# Substitutions in a nanobody designed against a bacterial Arm DNA-binding domain-containing protein

The target is an Arm DNA-binding domain-containing protein from bacteria.

Target sequence: MRSTFKVLFYLKRNKKKTQSAVPVMGRITVNGTISQFSAKLTGPERLWEVRGGRAKGRSLEADRINRHLDDIRSQLDRHYRDIRDRES

Starting nanobody, numbered sequentially along the chain: EVQLVESGGGLVQAGESLRLSCAASGSIFIILEWGWYRQPPGKQREGVAAISILRGIKYAESVKGRFAISKANAKNTVYLQMNSLRPEDTAVYYCKVIANNRDYWGQGTQVTVSS

Structure prediction before any mutation:
Amino acid sequence: MRSTFKVLFYLKRNKKKTQSAVPVMGRITVNGTISQFSAKLTGPERLWEVRGGRAKGRSLEADRINRHLDDIRSQLDRHYRDIRDRES
Amino acid sequence: EVQLVESGGGLVQAGESLRLSCAASGSIFIILEWGWYRQPPGKQREGVAAISILRGIKYAESVKGRFAISKANAKNTVYLQMNSLRPEDTAVYYCKVIANNRDYWGQGTQVTVSS
């Protein structure tokens, strides 16, 4: 297992209508504890793949979003390992 | 680049309280951890309290029950509420932020507790 935590990205939706700039949030689950954070980016609802927690398609906008999300995942993964090493 | 500015230090008597603040500015994607460290006179810097996005809040044993760490995400600011201060809490207190795959440190703020 490469990581012992889970992160899911999702849109902070407004229930009124489909939007072109919706905040992307992250949800972390570690040992049953849940926390949430802002990914500090927005994306259009039309590009969002809910099940995968990422932008769909191969557009430049989708690619930019997914690179940002992948960078966040990489930083979280390293931080988890650093914490584990400090506390071992 | 990220800059950290601590404030709130000073001279107090034993038993009193202080609240430290640390404001982060600059290009920040995600803050993975806020930390407070201190360096007592003639000693090595030691951890005091931290909030990790993955681990939550952790305290050094010597401060549990007396100190409380909190944050205000909208202000990119972390706080350290220090209650029931003791002379051995005298130190330069430093803010640390883990972000952008780097550790950032503040300049430090002096806390002096007289008996």

All structures and binding changes described here are computational predictions, and none has been confirmed by measurement.

## Leu32 to Glu

Changing the nanobody's Leu32 to Glu in CDR1 ranks far worse than the starting design. Leucine rests against the target's helical Gln75, Leu76 and His79, and its backbone hydrogen-bonds to His79. The variant cannot be placed reliably, probably because this partly nonpolar surface is a poor place to bury a charge.

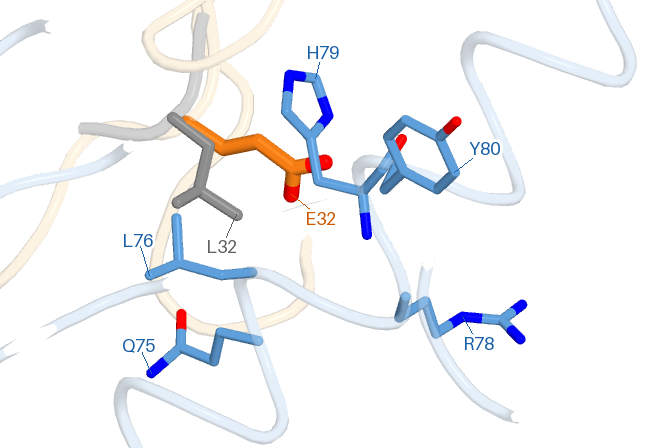
Leu32 to Glu, overlaid on the earlier pose near target Gln75, Leu76 and His79, with the old side chain gray, the new one orange and target residues blue. Each close-up shows one of several predicted models, with close polar atoms joined by dashes; some don't hold up in repeat predictions, and the text doesn't count them.

## Ser52 to Tyr

The predicted effect of Ser52 to Tyr in CDR2 is strongly negative. Serine's hydrogen bond to target His79 gives way to an uncertain binding mode. Tyrosine also has a hydroxyl, but carries it on a large ring that probably cannot fit here.

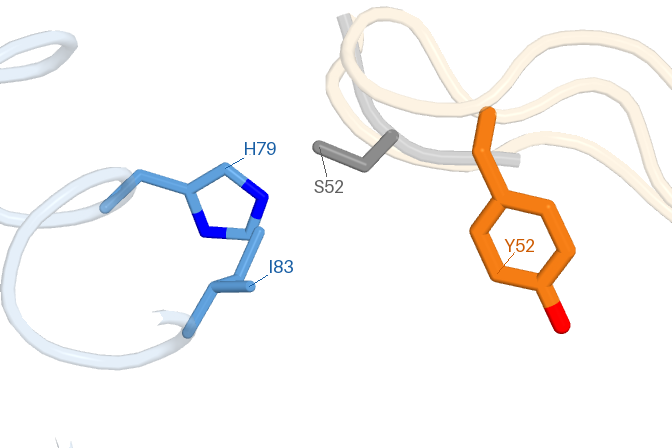
Ser52 to Tyr beside target His79 and Ile83.

## Leu54 to Phe

Leu54 to Phe, also in CDR2, is expected to reduce affinity sharply. Leucine nestles between the target's strand residue Ile28 and helical Leu76, His79 and Tyr80. No dependable arrangement emerges with phenylalanine, suggesting that shape matters here as well as hydrophobicity.

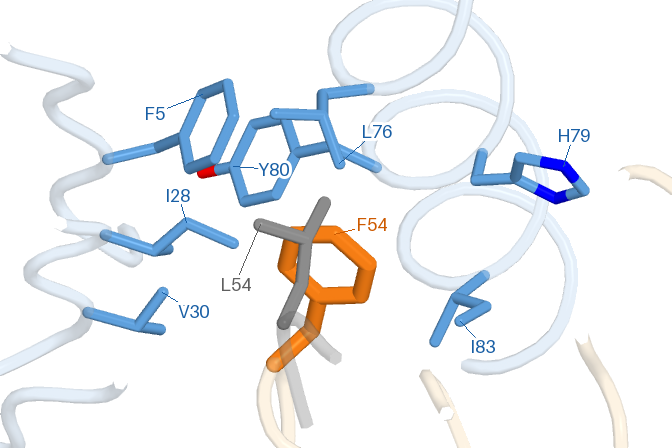
Leu54 to Phe among target Ile28, Leu76, His79 and Tyr80.

## Leu32 to Phe

Leu32 to Phe ranks better, and this variant becomes the current lead. The ring keeps leucine's contacts with target Gln75, Leu76 and His79, including the backbone hydrogen bond. Nearby, binder Phe29 gains contact with target Lys40, and binder Ile30 with target Ala39 and Ile72. The broader side chain may seat CDR1 more snugly.

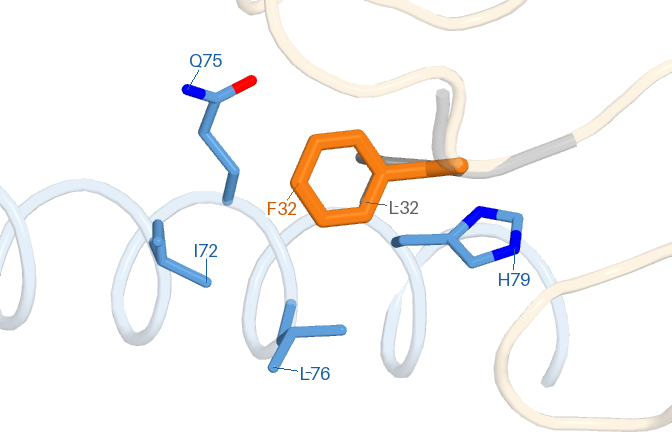
Leu32 to Phe beside target Ile72, Gln75, Leu76 and His79.

## Asn101 to Glu

With Asn101 to Glu in CDR3, computed binding goes down relative to the current lead. Glutamate still lies against target Gln75 but loses asparagine's backbone hydrogen bond to it, and brings a negative charge near target Asp71, which probably repels it. A hydrogen bond between binder Tyr37 and target Arg86 also disappears.

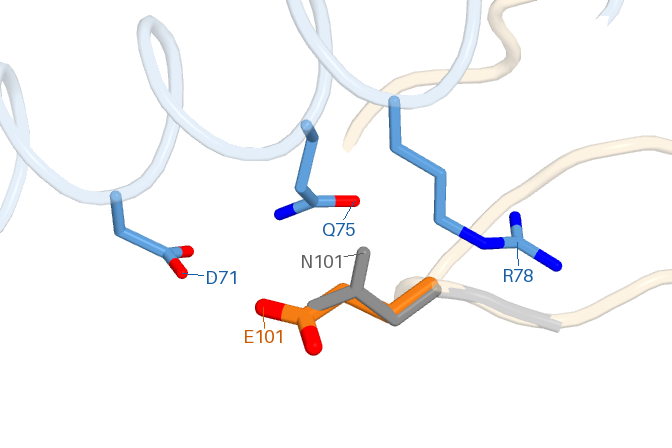
Asn101 to Glu near target Asp71, Gln75 and Arg78.

## Ile53 to Asn

Ile53 to Asn in CDR2 is predicted to be highly deleterious. Isoleucine covers the target's strand residues Ile28 and Phe37, while its backbone hydrogen-bonds to target Ser35. Asparagine leaves the complex poorly defined, plausibly because a polar amide makes an inadequate partner for these nonpolar side chains.

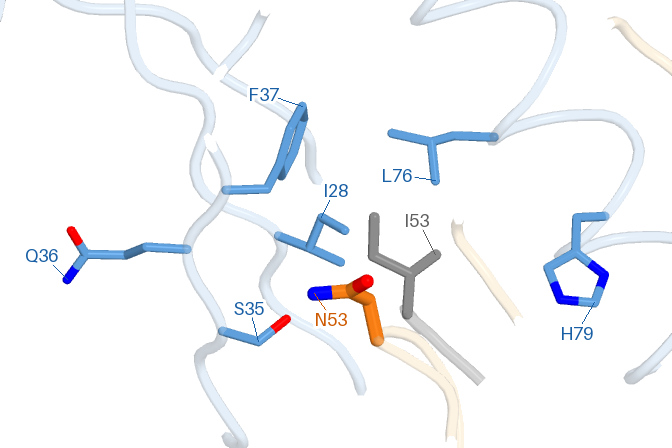
Ile53 to Asn near target Ile28, Ser35 and Phe37.

## Glu33 to Asp

Shortening Glu33 to Asp in CDR1 ranks far worse. Glutamate lies along target His79 and forms a salt bridge with target Arg86. Aspartate retains the charge, yet yields no trustworthy model of the complex, so the extra methylene may be needed to reach the arginine.

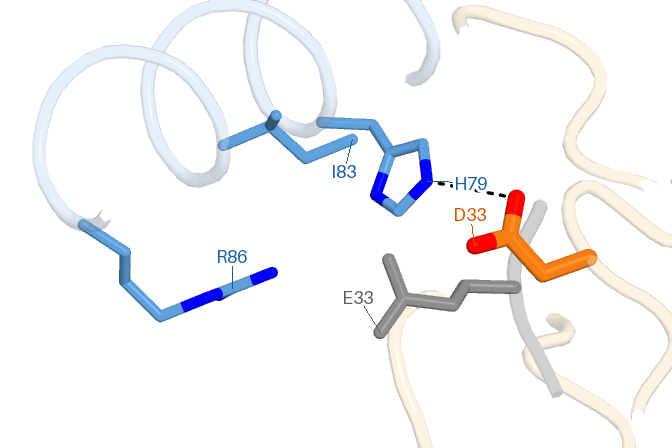
Glu33 to Asp beside target His79, Ile83 and Arg86.

## Arg102 to Leu

Arg102 to Leu in CDR3 is predicted to be neutral and is not carried forward. Either side chain only grazes target Arg78. Binder Asn101 gains a hydrogen bond and close contact with that arginine, while hydrogen bonds from binder Tyr37 to target Arg86 and from the binder's Ile53 backbone to target Ser35 are lost. These changes may offset one another.

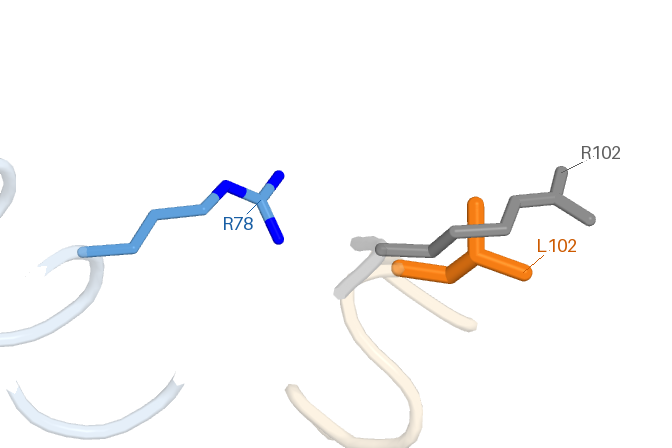
Arg102 to Leu near target Arg78.

## Ile53 to Thr

Computed binding drops steeply with Ile53 to Thr. Threonine is branched like isoleucine but smaller and more polar, and the contacts with target Ile28 and Phe37 give way to an unresolved placement. Together with the asparagine trial, this suggests that the patch needs a substantial hydrophobic side chain.

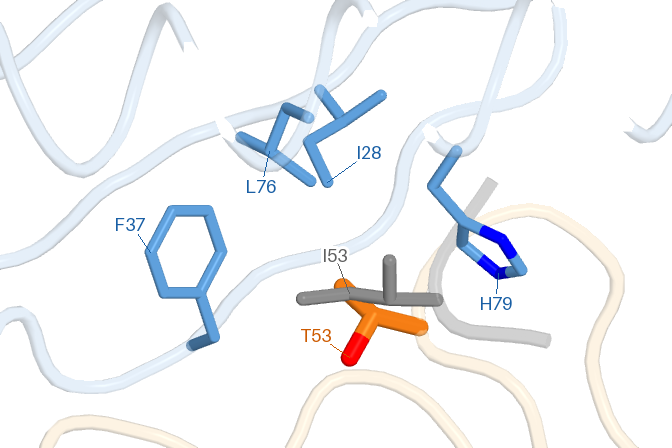
Ile53 to Thr near target Ile28, Phe37, Leu76 and His79.

## Ala99 to Ser

Ala99 to Ser in CDR3 is expected to enhance affinity, and it joins Phe32 in the current lead. Both alanine and serine merely brush target Gln75, and the hydrogen bond from binder Tyr37 to target Arg86 is lost. The contacts do not explain the gain.

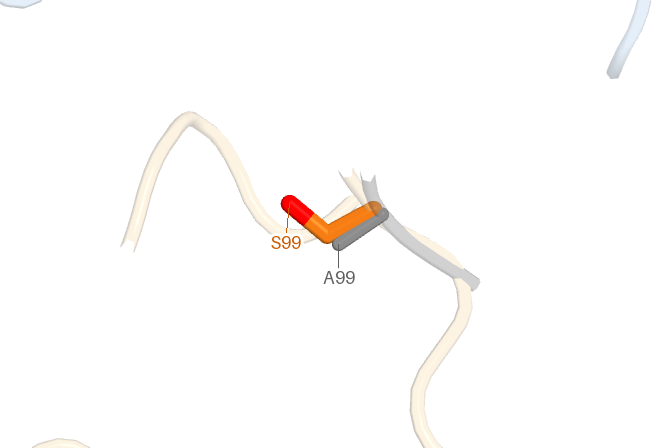
Ala99 to Ser, with no target residue close enough to be drawn.

## Phe32 to Tyr

Phe32 to Tyr ranks about level with the current lead, so phenylalanine stays. Tyrosine preserves the contacts with target Gln75, Leu76 and His79 and the backbone hydrogen bond to His79. The ring seems to do the work, with the uncharged hydroxyl tolerated but adding nothing evident.

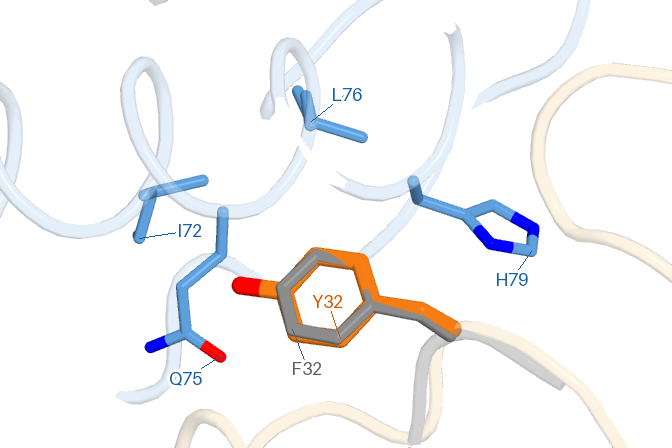
Phe32 to Tyr beside target Ile72, Gln75, Leu76 and His79.

## Leu54 to Glu

For Leu54 to Glu, the predicted effect is severely negative. In the current lead, leucine touches target Phe5 as well as Ile28, Leu76, His79 and Tyr80. Glutamate gives no credible bound arrangement, most likely because a carboxylate would shed water in this largely hydrophobic pocket with little compensation.

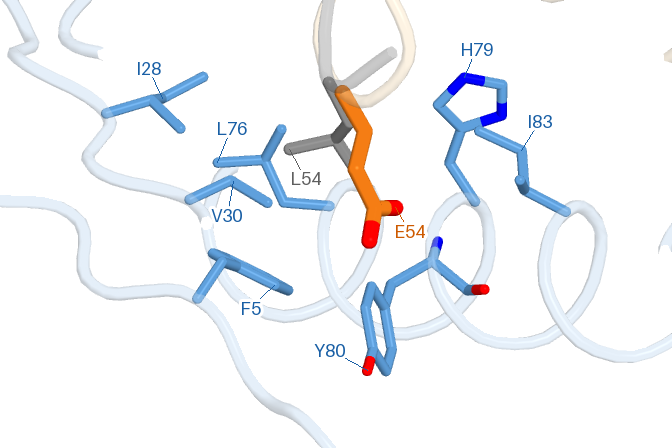
Leu54 to Glu, overlaid on the earlier pose among target Phe5, Ile28, Leu76, His79 and Tyr80.

## Asn100 to Gly

Asn100 to Gly in CDR3 ranks much worse. Asparagine makes a backbone hydrogen bond with target Gln75, which glycine hardly contacts. Binder Phe32 also loses its hydrogen bond to target His79, binder Leu54 trades target Leu76 for Ile83, and binder Arg55 no longer lies against target Glu87. Glycine's flexibility may loosen the loop and shift the whole interface.

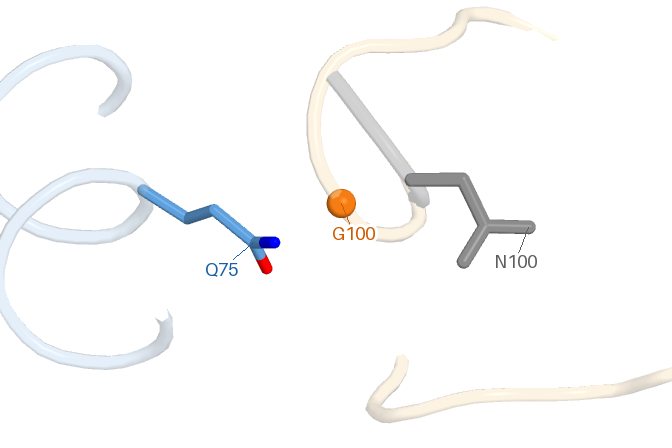
Asn100 to Gly near target Gln75.

## Ile30 to Phe

Ile30 to Phe in CDR1 is expected to reduce affinity greatly. Isoleucine bridges target Phe37, Ala39 and Ile72, whereas phenylalanine retains only Phe37. Binder Phe32 loses its hydrogen bond to target His79, and binder Glu33 loses both its His79 contact and its Arg86 salt bridge. The ring probably displaces CDR1, a cost that new contacts from binder Leu54 and Ile98, to target Ile83 and His79 respectively, do not repay.

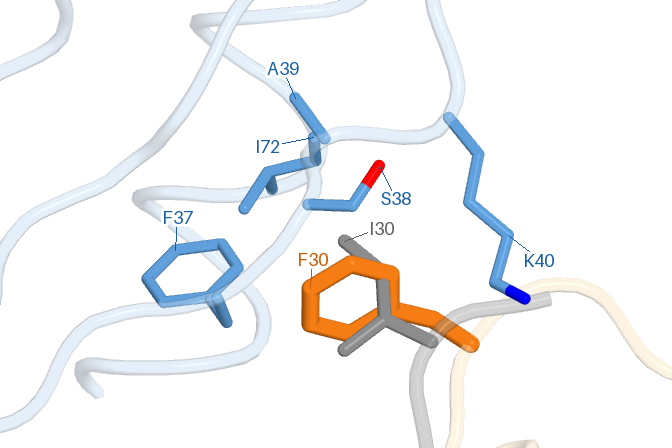
Ile30 to Phe near target Phe37, Ala39 and Ile72.

## Leu54 to Phe alongside Phe32 and Ser99

Applied to the current lead, Leu54 to Phe is again predicted to be strongly deleterious. Leucine's fit among target Phe5, Ile28, Leu76, His79 and Tyr80 is replaced by an indeterminate binding mode. The pocket still appears too confined for a rigid ring.

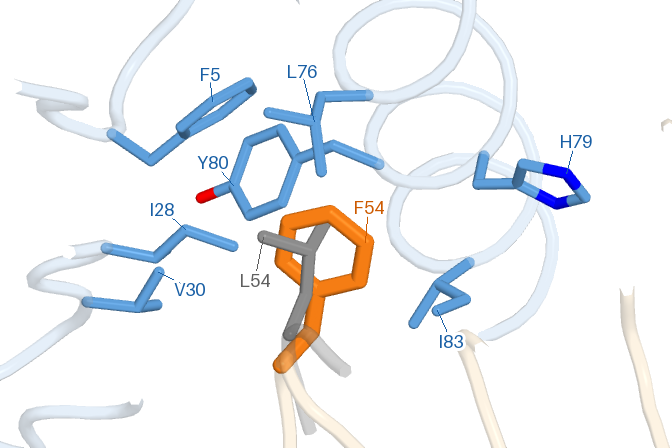
Leu54 to Phe among target Phe5, Ile28, Leu76, His79 and Tyr80.

## Arg55 to Asn

With Arg55 to Asn in CDR2, computed binding falls sharply. Arginine extends across target Ile83 and Glu87, forming a salt bridge with the latter. The shorter, uncharged asparagine makes no consistent contact and the nanobody sits differently, suggesting that arginine helps fix its orientation.

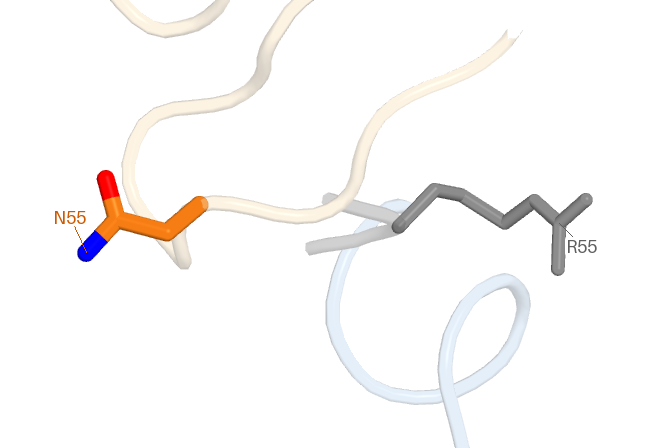
Arg55 to Asn, with the old binder overlaid on the new pose and no target residue close enough to be drawn.

## The resulting design

The best design carries Leu32 to Phe and Ala99 to Ser. It ranks far better than the starting nanobody, and its interface is modelled with confidence.

Final sequence: EVQLVESGGGLVQAGESLRLSCAASGSIFIIFEWGWYRQPPGKQREGVAAISILRGIKYAESVKGRFAISKANAKNTVYLQMNSLRPEDTAVYYCKVISNNRDYWGQGTQVTVSS

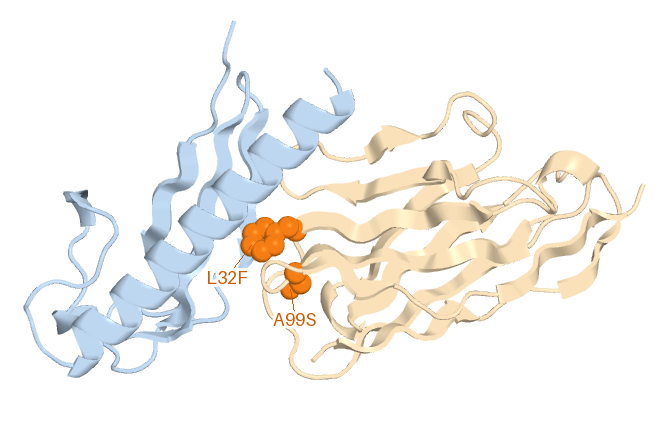
The final complex, with the target pale blue, the binder pale orange and the substituted side chains as orange spheres.

## What the predictions favor

The predictions favor a closely fitted hydrophobic core spanning the target's helical face and adjoining strands. Binder position 32 is best served by an aromatic ring, Phe or Tyr, against target Gln75, Leu76 and His79. Aliphatic side chains are preferred at the other core positions: Ile30 against target Phe37, Ala39 and Ile72, Ile53 over target Ile28 and Phe37, and Leu54 in the pocket lined by target Phe5, Ile28, Leu76, His79 and Tyr80.

Around this core, they favor polar residues of suitable reach. Small Ser52 hydrogen-bonds to target His79, while the longer Glu33 and Arg55 pair with target Arg86 and Glu87, respectively. In CDR3, Asn100 and Asn101 support backbone hydrogen bonds to target Gln75, with Asn101 also bonding to target Arg78. Serine is preferred to alanine at position 99 for reasons that remain unclear, and position 102 accepts either Arg or Leu.

The substitutions to avoid, on these predictions, are those placing acidic residues at binder positions 32, 54 or 101, aromatic rings at 30, 52 or 54, smaller polar residues at 53, shorter side chains at 33 or 55, or glycine at 100.